Side-chain edits in a minibinder against peroxiredoxin

The target is a peroxiredoxin from Burkholderiales.

Target sequence: MVTATRLGKPYCVEIGNGRSVVRSDTHKDGQGGDAGMRPHELLESALAACVCMSIDLAARRAGVTLPACTADVAVDRLDHETGFDIALRFAAPLSHAQQTLVRDAVQASPVARTLGKPIRVRPATIVSG

Starting binder sequence: HLSEEEEEREEMFKSMKKQLYNNSQKRMKIYENREGIKLSEEQQAEVMKKFKPILDKKMEKFAKSKKSDYDQLEDELVKILHKLVLEENKANQ

Predicted structure:
Amino acid sequence: MVTATRLGKPYCVEIGNGRSVVRSDTHKDGQGGDAGMRPHELLESALAACVCMSIDLAARRAGVTLPACTADVAVDRLDHETGFDIALRFAAPLSHAQQTLVRDAVQASPVARTLGKPIRVRPATIVSG
Amino acid sequence: HLSEEEEEREEMFKSMKKQLYNNSQKRMKIYENREGIKLSEEQQAEVMKKFKPILDKKMEKFAKSKKSDYDQLEDELVKILHKLVLEENKANQ
């Protein structure tokens, strides 16, 4: 669970979970800035982080060593769906067995599975004071 | 000469444009994999050569617009980049 709090000026918010804090910002209608990642970039970041962690976990469980990995994630907002593209870059070529392990780990990513289900944003609850 | 506030806004837009350009180079690799195509380094450079003036023009309009939306700008640029990649690949057929 996370809490976002406005920092006064549009549109910068501070986001925390009681242990860690990040900033998010955007630019719309001549206001806002670049003081943090945009909301869609936070969504991309959740998948990118989870994919990296899932690959590490799969490698550890299999007793496999992998070269260093970088994940690029991009949201693709189409008319009838939203897609997420994942590009993985490794510091060295992978064997066929290593490639299979990595592909399976990405498919097993909890965030990837969450994003692959029908998503419903329920109506907001408005509370006082 | 520009005020401090005007200089900060110019640097912000310059940083945004730089990030959109760098992200477009990364997206080109994604499109190659997704479409099952492979562009040479020269073809990739040609795509970016065509893309850069479009980015510059759209960023200029974005910086001056009171109805600008950064997410909409990115979505438009992503569509343009994808089209340029497909056109460059087809030109080699």
């Amino acid at each position: 669970m996370v809490t976002a709090t406005r920092l006064g000026k549009p549109y910068c918010v501070e986001i925390g979970n009681g242990r860690s804090v990040v900033r998010s910002d955007t630019h719309k209608d001549g206001q806002g800035g670049d003081a943090g990642m945009r909301p869609h970039e936070l969504l991309e970041s959740a998948l990118a982080a989870c994919v990296c962690m899932s690959i590490d976990l799969a490698a550890r469980r299999a007793g496999v060593t992998l070269p260093a990995c970088t994940a690029d994630v991009a949201v693709d907002r189409l008319d009838h769906e939203t897609g997420f593209d994942i590009a993985l870059r490794f510091a060295a070529p992978l064997s066929h067995a290593q490639q299979t392990l990595v592909r399976d780990a990405v498919q097993a990513s909890p965030v990837a599975r969450t994003l692959g289900k029908p998503i419903r944003v329920r109506p907001a609850t408005i509370v006082s004071g | 000469h520009l005020s401090e506030e005007e200089e900060e806004r110019e640097e912000m837009f310059k940083s945004m444009k730089k990030q959109l350009y760098n992200n477009s180079q990364k997206r080109m690799k994604i499109y190659e994999n997704r479409e099952g195509i492979k562009l040479s380094e020269e073809q990739q450079a040609e795509v970016m050569k065509k893309f850069k003036p479009i980015l510059d023009k759209k960023m200029e309009k974005f910086a001056k617009s009171k109805k600008s939306d950064y997410d909409q700008l990115e979505d438009e640029l992503v569509k343009i980049l994808h089209k340029l990649v497909l056109e460059e690949n087809k030109a080699n057929q």

All structures and effects described here come from computation, and none was measured in an experiment.

1. What happens when arginine 9, in the binder's first helix, is changed to lysine? Prediction: The edit is computed to be neutral. Arg9 only grazes target His27 and Gly30, and Lys9 keeps a faint contact with Gly30. Exchanging one long, positive side chain for another at the rim probably disturbs little. The starting design remains the parent, meaning the best design so far, on which the next variant is built.

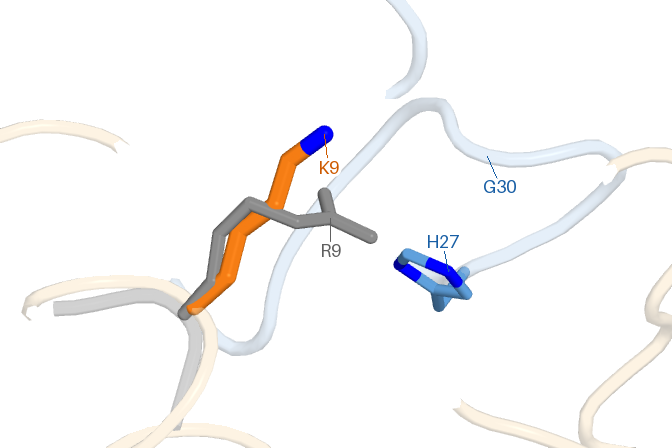
Arginine 9 to lysine, with the old side chain in gray, the new one in orange, and target His27 and Gly30 in blue. Each close-up shows one of several predicted models, with close polar atoms joined by dashes; a bond that most other predictions lack is treated as absent in the text.

2. Does changing asparagine 89 to tyrosine, in the binder's third helix, make a difference? Prediction: No appreciable change is computed, and the parent stays. Neither residue makes a lasting contact with the target, so the added aromatic ring apparently has nothing there to bury itself against.

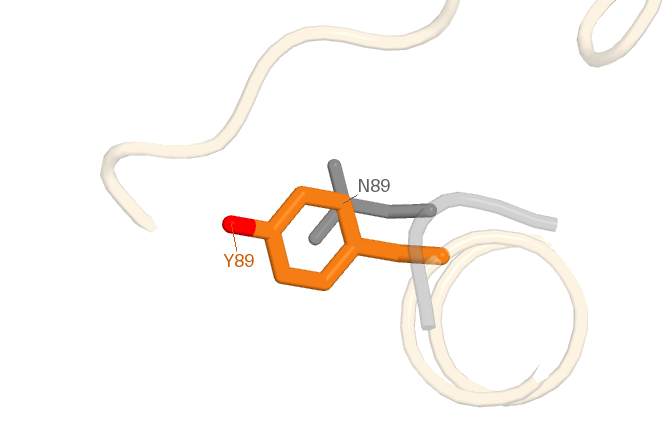
Asparagine 89 to tyrosine, with no target residue near enough to be drawn.

3. How does the binder respond to changing aspartate 71 to lysine, early in the third helix? Prediction: The edit is computed to be unfavorable and is dropped. In the parent, Asp71 forms a salt bridge with target Arg38 and a hydrogen bond with target His40. The variant cannot be placed reliably on the target, so its contacts are unknown. A likely cause is that lysine brings a positive charge to the spot where a negative one paired with arginine.

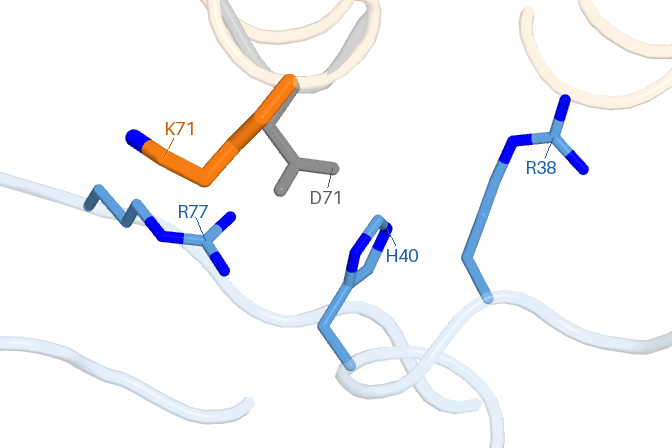
Aspartate 71 to lysine, shown with target Arg38, His40 and Arg77.

4. What about aspartate 71 to tryptophan? Prediction: This variant is also computed to be unfavorable, so Asp71 stays. Its position on the target is too uncertain for contacts to be read. Tryptophan is uncharged, which suggests that repulsion is not the whole explanation at this site. Both replacements remove the carboxylate that engages target Arg38 and His40, and both need more room.

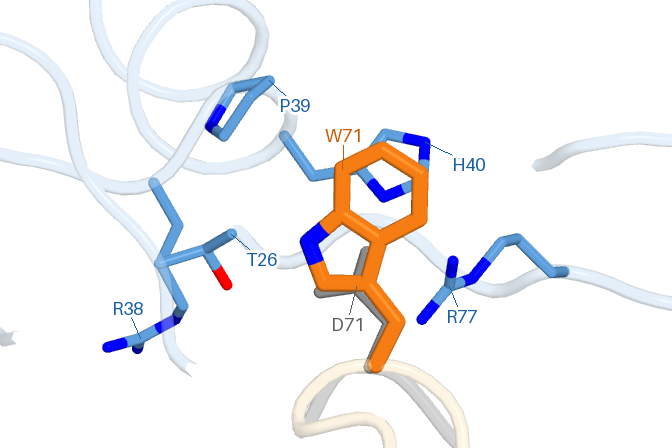
Aspartate 71 to tryptophan, shown with target Thr26, Arg38, Pro39, His40 and Arg77.

5. What follows from changing aspartate 69 to leucine, in the loop before the binder's third helix? Prediction: The effect is computed to be strongly unfavorable, and the parent is kept. Asp69 lies against target Lys28 and forms a salt bridge with it. Leucine is similarly branched but cannot pair with a charge, and no dependable arrangement of the complex emerges. The lost pairing is a plausible cause, although an altered loop shape could also contribute.

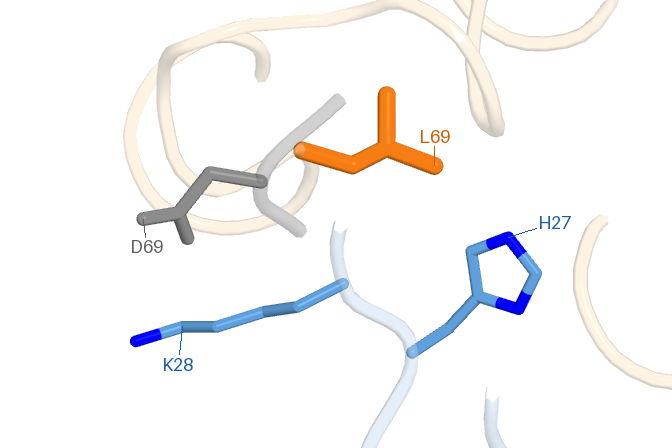
Aspartate 69 to leucine, with the variant laid onto the parent's pose beside target His27 and Lys28.

6. How does changing phenylalanine 62 to lysine, in the second helix, affect the design? Prediction: It is computed to be neutral and is not carried forward. Phe62 rests against target His27, whereas Lys62 has no persistent partner. Elsewhere, binder Arg9 gains a hydrogen bond to the backbone of target Gly30, while binder Met12 and Lys26 settle against target His27 and Asp72, respectively. These gains may offset the loss, or the ring may simply contribute little.

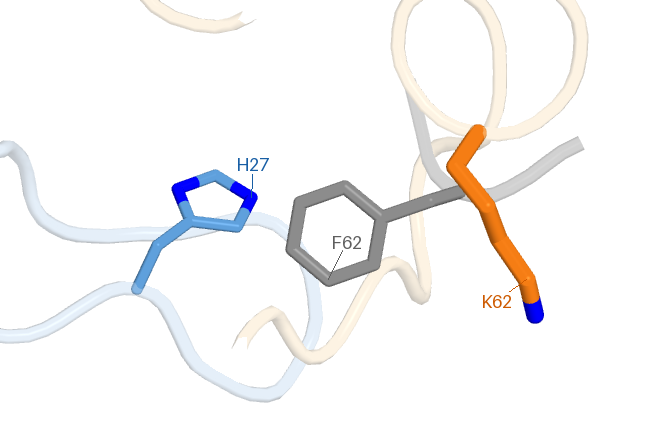
Phenylalanine 62 to lysine, shown with target His27.

7. What is the effect of changing tyrosine 70 to alanine, at the start of the third helix? Prediction: The variant is computed to be about level with the parent, which stays. Tyr70 leans on target Arg38 and shares a backbone-to-backbone hydrogen bond with target His27. Ala70 keeps that bond and adds one from its own backbone to Arg38, while binder Met16 loses contact with His27. The ring appears dispensable, perhaps because the main chain can engage the target without it.

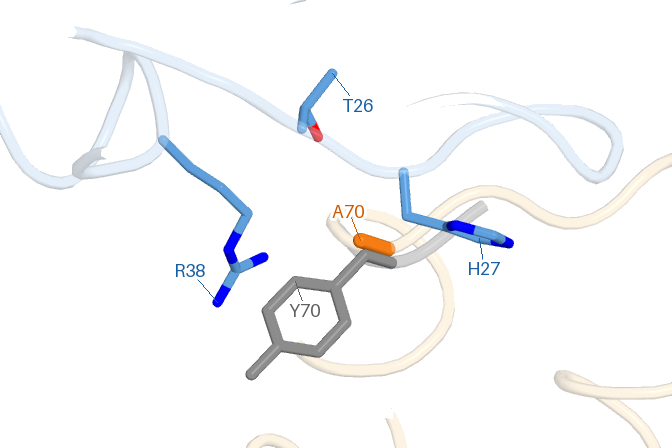
Tyrosine 70 to alanine, shown with target Thr26, His27 and Arg38.

8. And what does tyrosine 70 to methionine do? Prediction: Again the computed effect is neutral, and Tyr70 is retained. Met70 still lies against target Arg38 but lacks the backbone bond to target His27. Binder Arg9 now touches and hydrogen-bonds to target Gly30, and binder Met12 reaches His27. With aromatic, small and flexible residues faring alike, position 70 seems tolerant.

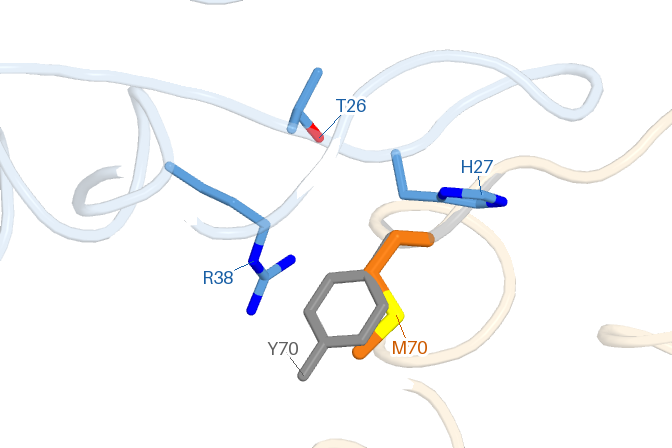
Tyrosine 70 to methionine, shown with target Thr26, His27 and Arg38.

9. How does the design fare on changing isoleucine 30 to asparagine, in the first helix? Prediction: It is computed to be essentially unchanged, and the parent stands. Ile30 sits against Asp85 and Ala87 on a target strand, while Asn30 contacts only Asp85. Since a polar residue serves about as well, isoleucine probably draws little benefit from its hydrophobic contact here.

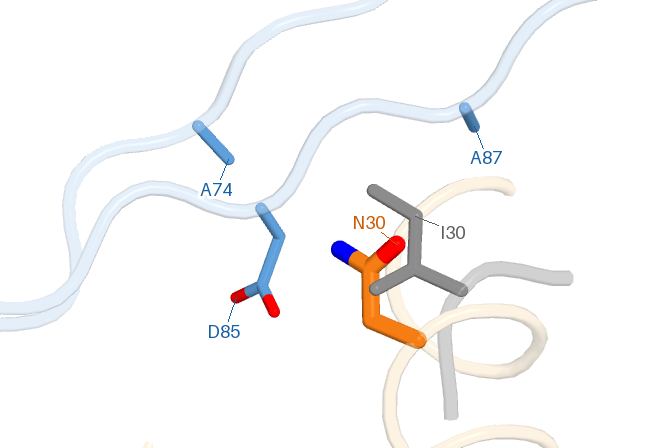
Isoleucine 30 to asparagine, shown with target Ala74, Asp85 and Ala87.

10. What results from combining lysine 26 to leucine, in the first helix, with glutamate 74 to threonine, in the third? Prediction: The pair is computed to be unfavorable, and neither edit is kept. In the parent, Lys26 forms a salt bridge with target Asp72, and Glu74 forms one with target Arg38. Neither replacement is charged, and the variant has no trustworthy placement on the target. Losing these pairings probably matters, but the cost cannot be divided between the edits.

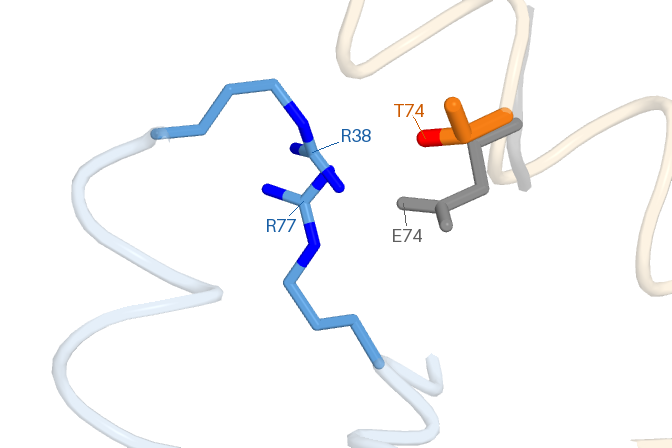
Glutamate 74 to threonine, shown with target Arg38 and Arg77.

11. What results from combining lysine 29 to valine, in the first helix, with aspartate 75 to asparagine, in the third? Prediction: Together they are computed to be favorable, and this variant becomes the parent. Lys29 has no stable target contact, while Val29 brushes target Ala87 and Arg89. Asn75 gives up the salt bridge from Asp75 to target Arg77 for a glancing contact. Binder Ser68 gains a hydrogen bond to target His27 and a backbone bond to target Gly30, and binder Phe13 leaves His27. The better-connected loop may help, but the contacts at the edited sites do not explain the gain, and neither edit can be credited alone.

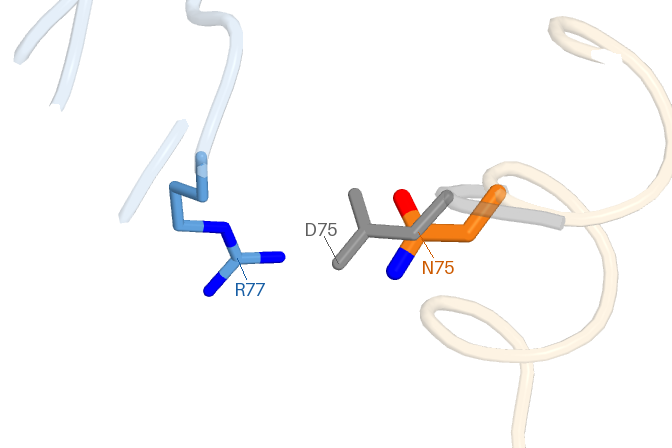
Aspartate 75 to asparagine, shown with target Arg77.

12. How does this parent respond to isoleucine 30 to valine together with serine 68 to asparagine, in the loop? Prediction: The combination is computed to be unfavorable and is set aside. Val30 touches target Asp85, just as Ile30 does in this parent. Asn68 keeps the hydrogen bond to target His27 and the backbone pairing with target Asp29. It loses the main-chain pairing with target Gly30, instead using its side chain to bond to the backbones of Asp29 and Gly30. Binder Phe13 returns to His27. The larger residue may seat the loop less well, though the smaller valine could share the blame.

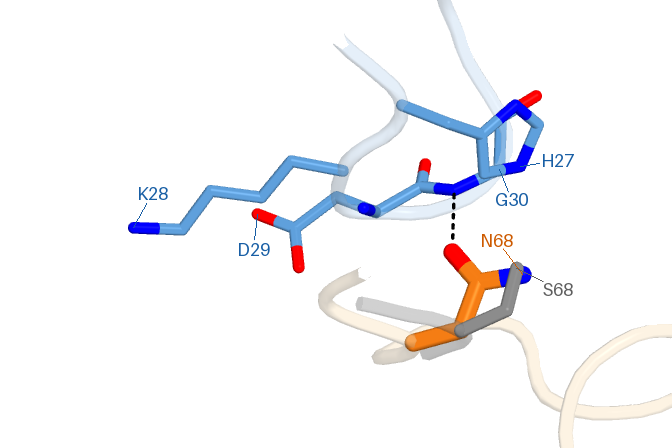
Serine 68 to asparagine, shown with target His27, Lys28, Asp29 and Gly30.

13. What happens with glutamate 74 to lysine plus valine 78 to alanine, both in the third helix? Prediction: This variant is computed to be strongly unfavorable, leaving the parent in place. Where Glu74 pairs with target Arg38, Lys74 puts a positive charge beside it, although it also finds a salt bridge with target Glu41. Binder Ser68 loses its bonds to target His27 and Gly30. New contacts from binder Phe13, Arg27 and Ser68 to target His27, Val75 and Asp29, respectively, do not make up the difference. Repulsion from Arg38 is the likeliest cause. Position 78 makes no sustained target contact in either form, but alanine there could affect the binder's own packing.

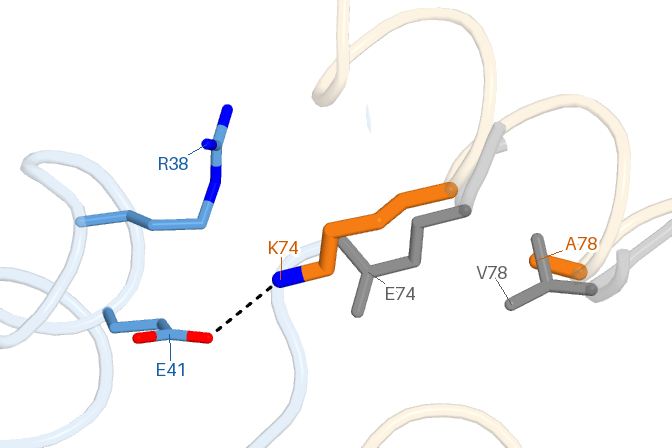
Glutamate 74 to lysine and valine 78 to alanine, shown with target Arg38 and Glu41.

14. What does changing isoleucine 30 to methionine do? Prediction: The edit is computed to be favorable and enters the parent. Ile30 contacts only target Asp85, whereas Met30 spreads across target Asp72, Val73, Ala74, Asp85 and Ala87. Methionine is longer, unbranched and flexible, which probably lets it lie along the face of these strands. That reading also fits asparagine and valine, both too short to cover the same surface.

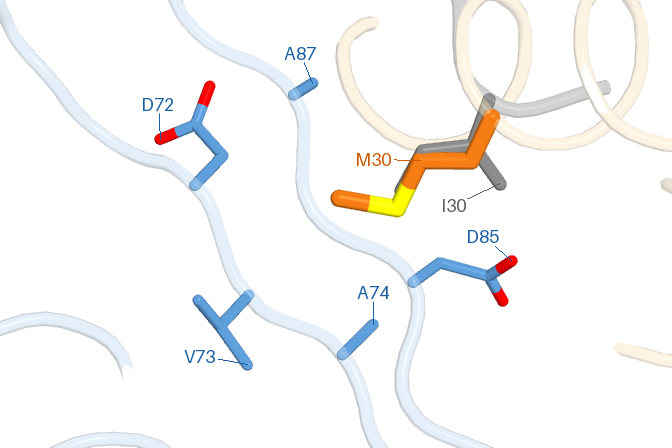
Isoleucine 30 to methionine, shown with target Asp72, Val73, Ala74, Asp85 and Ala87.

15. How does lysine 26 to threonine fare alongside lysine 67 to glutamate, in the loop? Prediction: The outcome is computed to be unfavorable, so both lysines stay. Lys26 rests on target Asp72 and pairs with its charge, while Thr26 preserves the contact without the salt bridge. Residue 67 only skims target Asp29 and Gly30 in either form, though glutamate near Asp29 could be mildly repulsive. Both variants that remove Lys26 fare worse, which suggests that its charge is useful, but each carries a second edit.

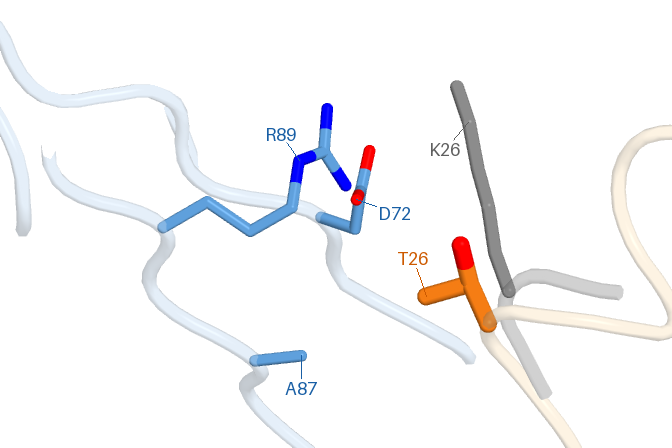
Lysine 26 to threonine, shown with target Asp72, Ala87 and Arg89.

16. What is the effect of serine 68 to glutamate combined with asparagine 75 to valine? Prediction: These edits are computed to be unfavorable and are not adopted. Glu68 keeps the backbone bond to target Asp29 but loses those that Ser68 makes with target His27 and Gly30. Val75, like Asn75, scarcely reaches target Arg77. Binder Phe13 regains His27, and binder Asp69 gains a salt bridge to target Lys28. As with asparagine, a larger residue at 68 may fit the target loop poorly, although the edit at 75 cannot be excluded.

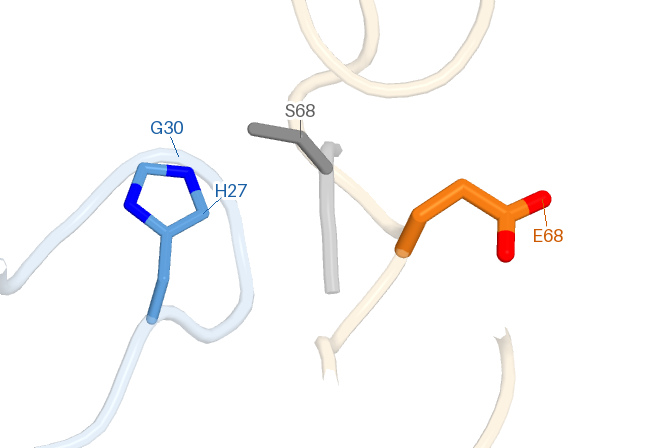
Serine 68 to glutamate, shown with target His27 and Gly30.

17. What follows from changing serine 15 to arginine, in the first helix? Prediction: The change is computed to be favorable, giving a new parent. Ser15 hardly reaches target Asp34, but Arg15 forms a salt bridge with it. Arginine's length and positive charge appear to turn a marginal contact with this acidic loop residue into a useful one.

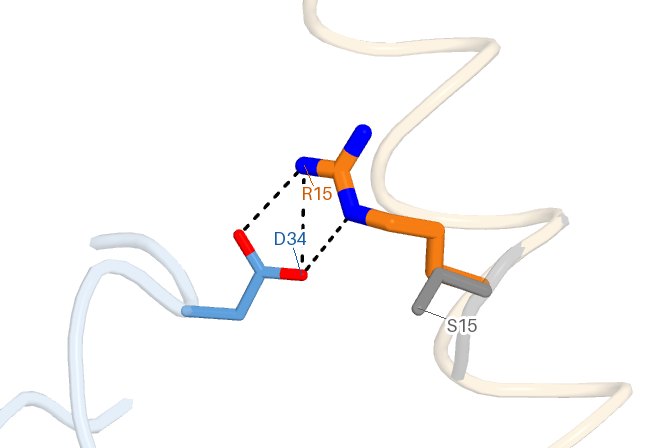
Serine 15 to arginine, shown with target Asp34.

18. How does aspartate 71 to tryptophan fare in the present parent? Prediction: It is computed to be unfavorable here too, and Asp71 is kept. This time contacts can be read: Trp71 lies against target His40 and Arg77, but the salt bridge to target Arg38 is gone. Binder Ser68 loses its bonds to target His27 and Gly30 while adding one to Asp29. Binder Met12 gains contact with His27, and binder Gln19 hydrogen-bonds to target Glu41. The new contacts apparently cannot repay the lost charge pairing and the rearranged loop bonds.

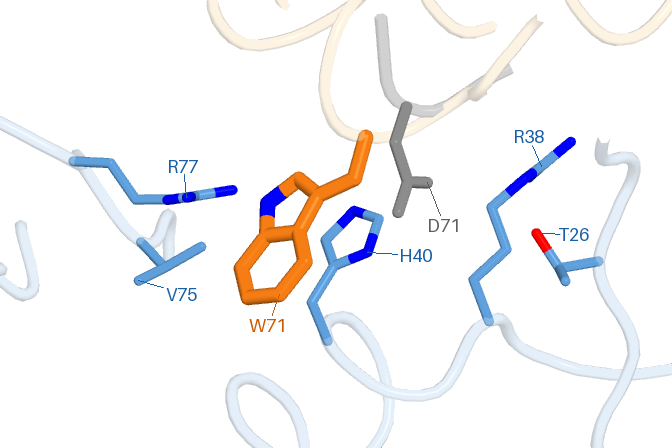
Aspartate 71 to tryptophan, shown with target Thr26, Arg38, His40, Val75 and Arg77.

The best design overall is variant 17, which is computed to be far more favorable than the start and has a confidently predicted interface. It carries serine 15 to arginine, lysine 29 to valine, isoleucine 30 to methionine and aspartate 75 to asparagine.

Final binder sequence: HLSEEEEEREEMFKRMKKQLYNNSQKRMVMYENREGIKLSEEQQAEVMKKFKPILDKKMEKFAKSKKSDYDQLENELVKILHKLVLEENKANQ

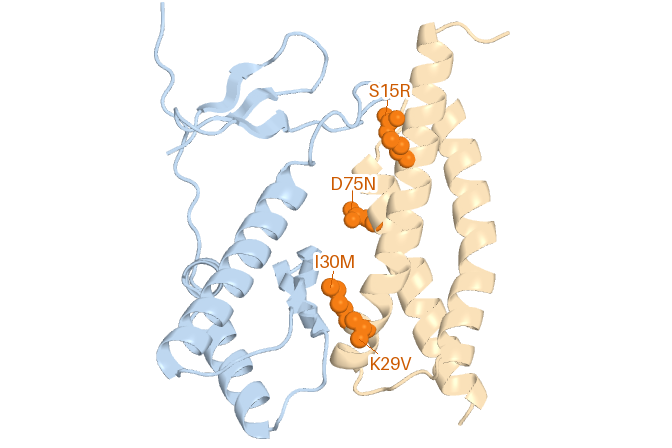
The whole final complex, with the target in pale blue, the binder in pale orange and the side chains that differ from the start as orange spheres.

Along the target's loops, the predictions favor matched charges: binder Asp69 against target Lys28, binder Asp71 and Glu74 against target Arg38, and binder Arg15 against target Asp34. They also lean toward a small serine at binder position 68, bonded to target His27, Asp29 and Gly30, although that evidence comes from paired edits.

On the target's strands, the predictions favor a long, flexible, nonpolar side chain at binder position 30. Positive residues flank it, with binder Lys26 pairing with target Asp72, and binder Arg34 with target Asp76 and Asp85. Arg34 is never edited, so its role rests on modelled contacts alone, as do those of binder Met12 and Met16 against the target loop.

Binder positions 9, 62, 70 and 89 tolerate the replacements tried but gain nothing from them, and the charge at 75 appears expendable. The predictions argue against removing the acids at 69 and 71, placing a positive charge beside target Arg38, trading the salt bridge at 71 for aromatic bulk and, more tentatively, enlarging residue 68 or removing the charge at 26.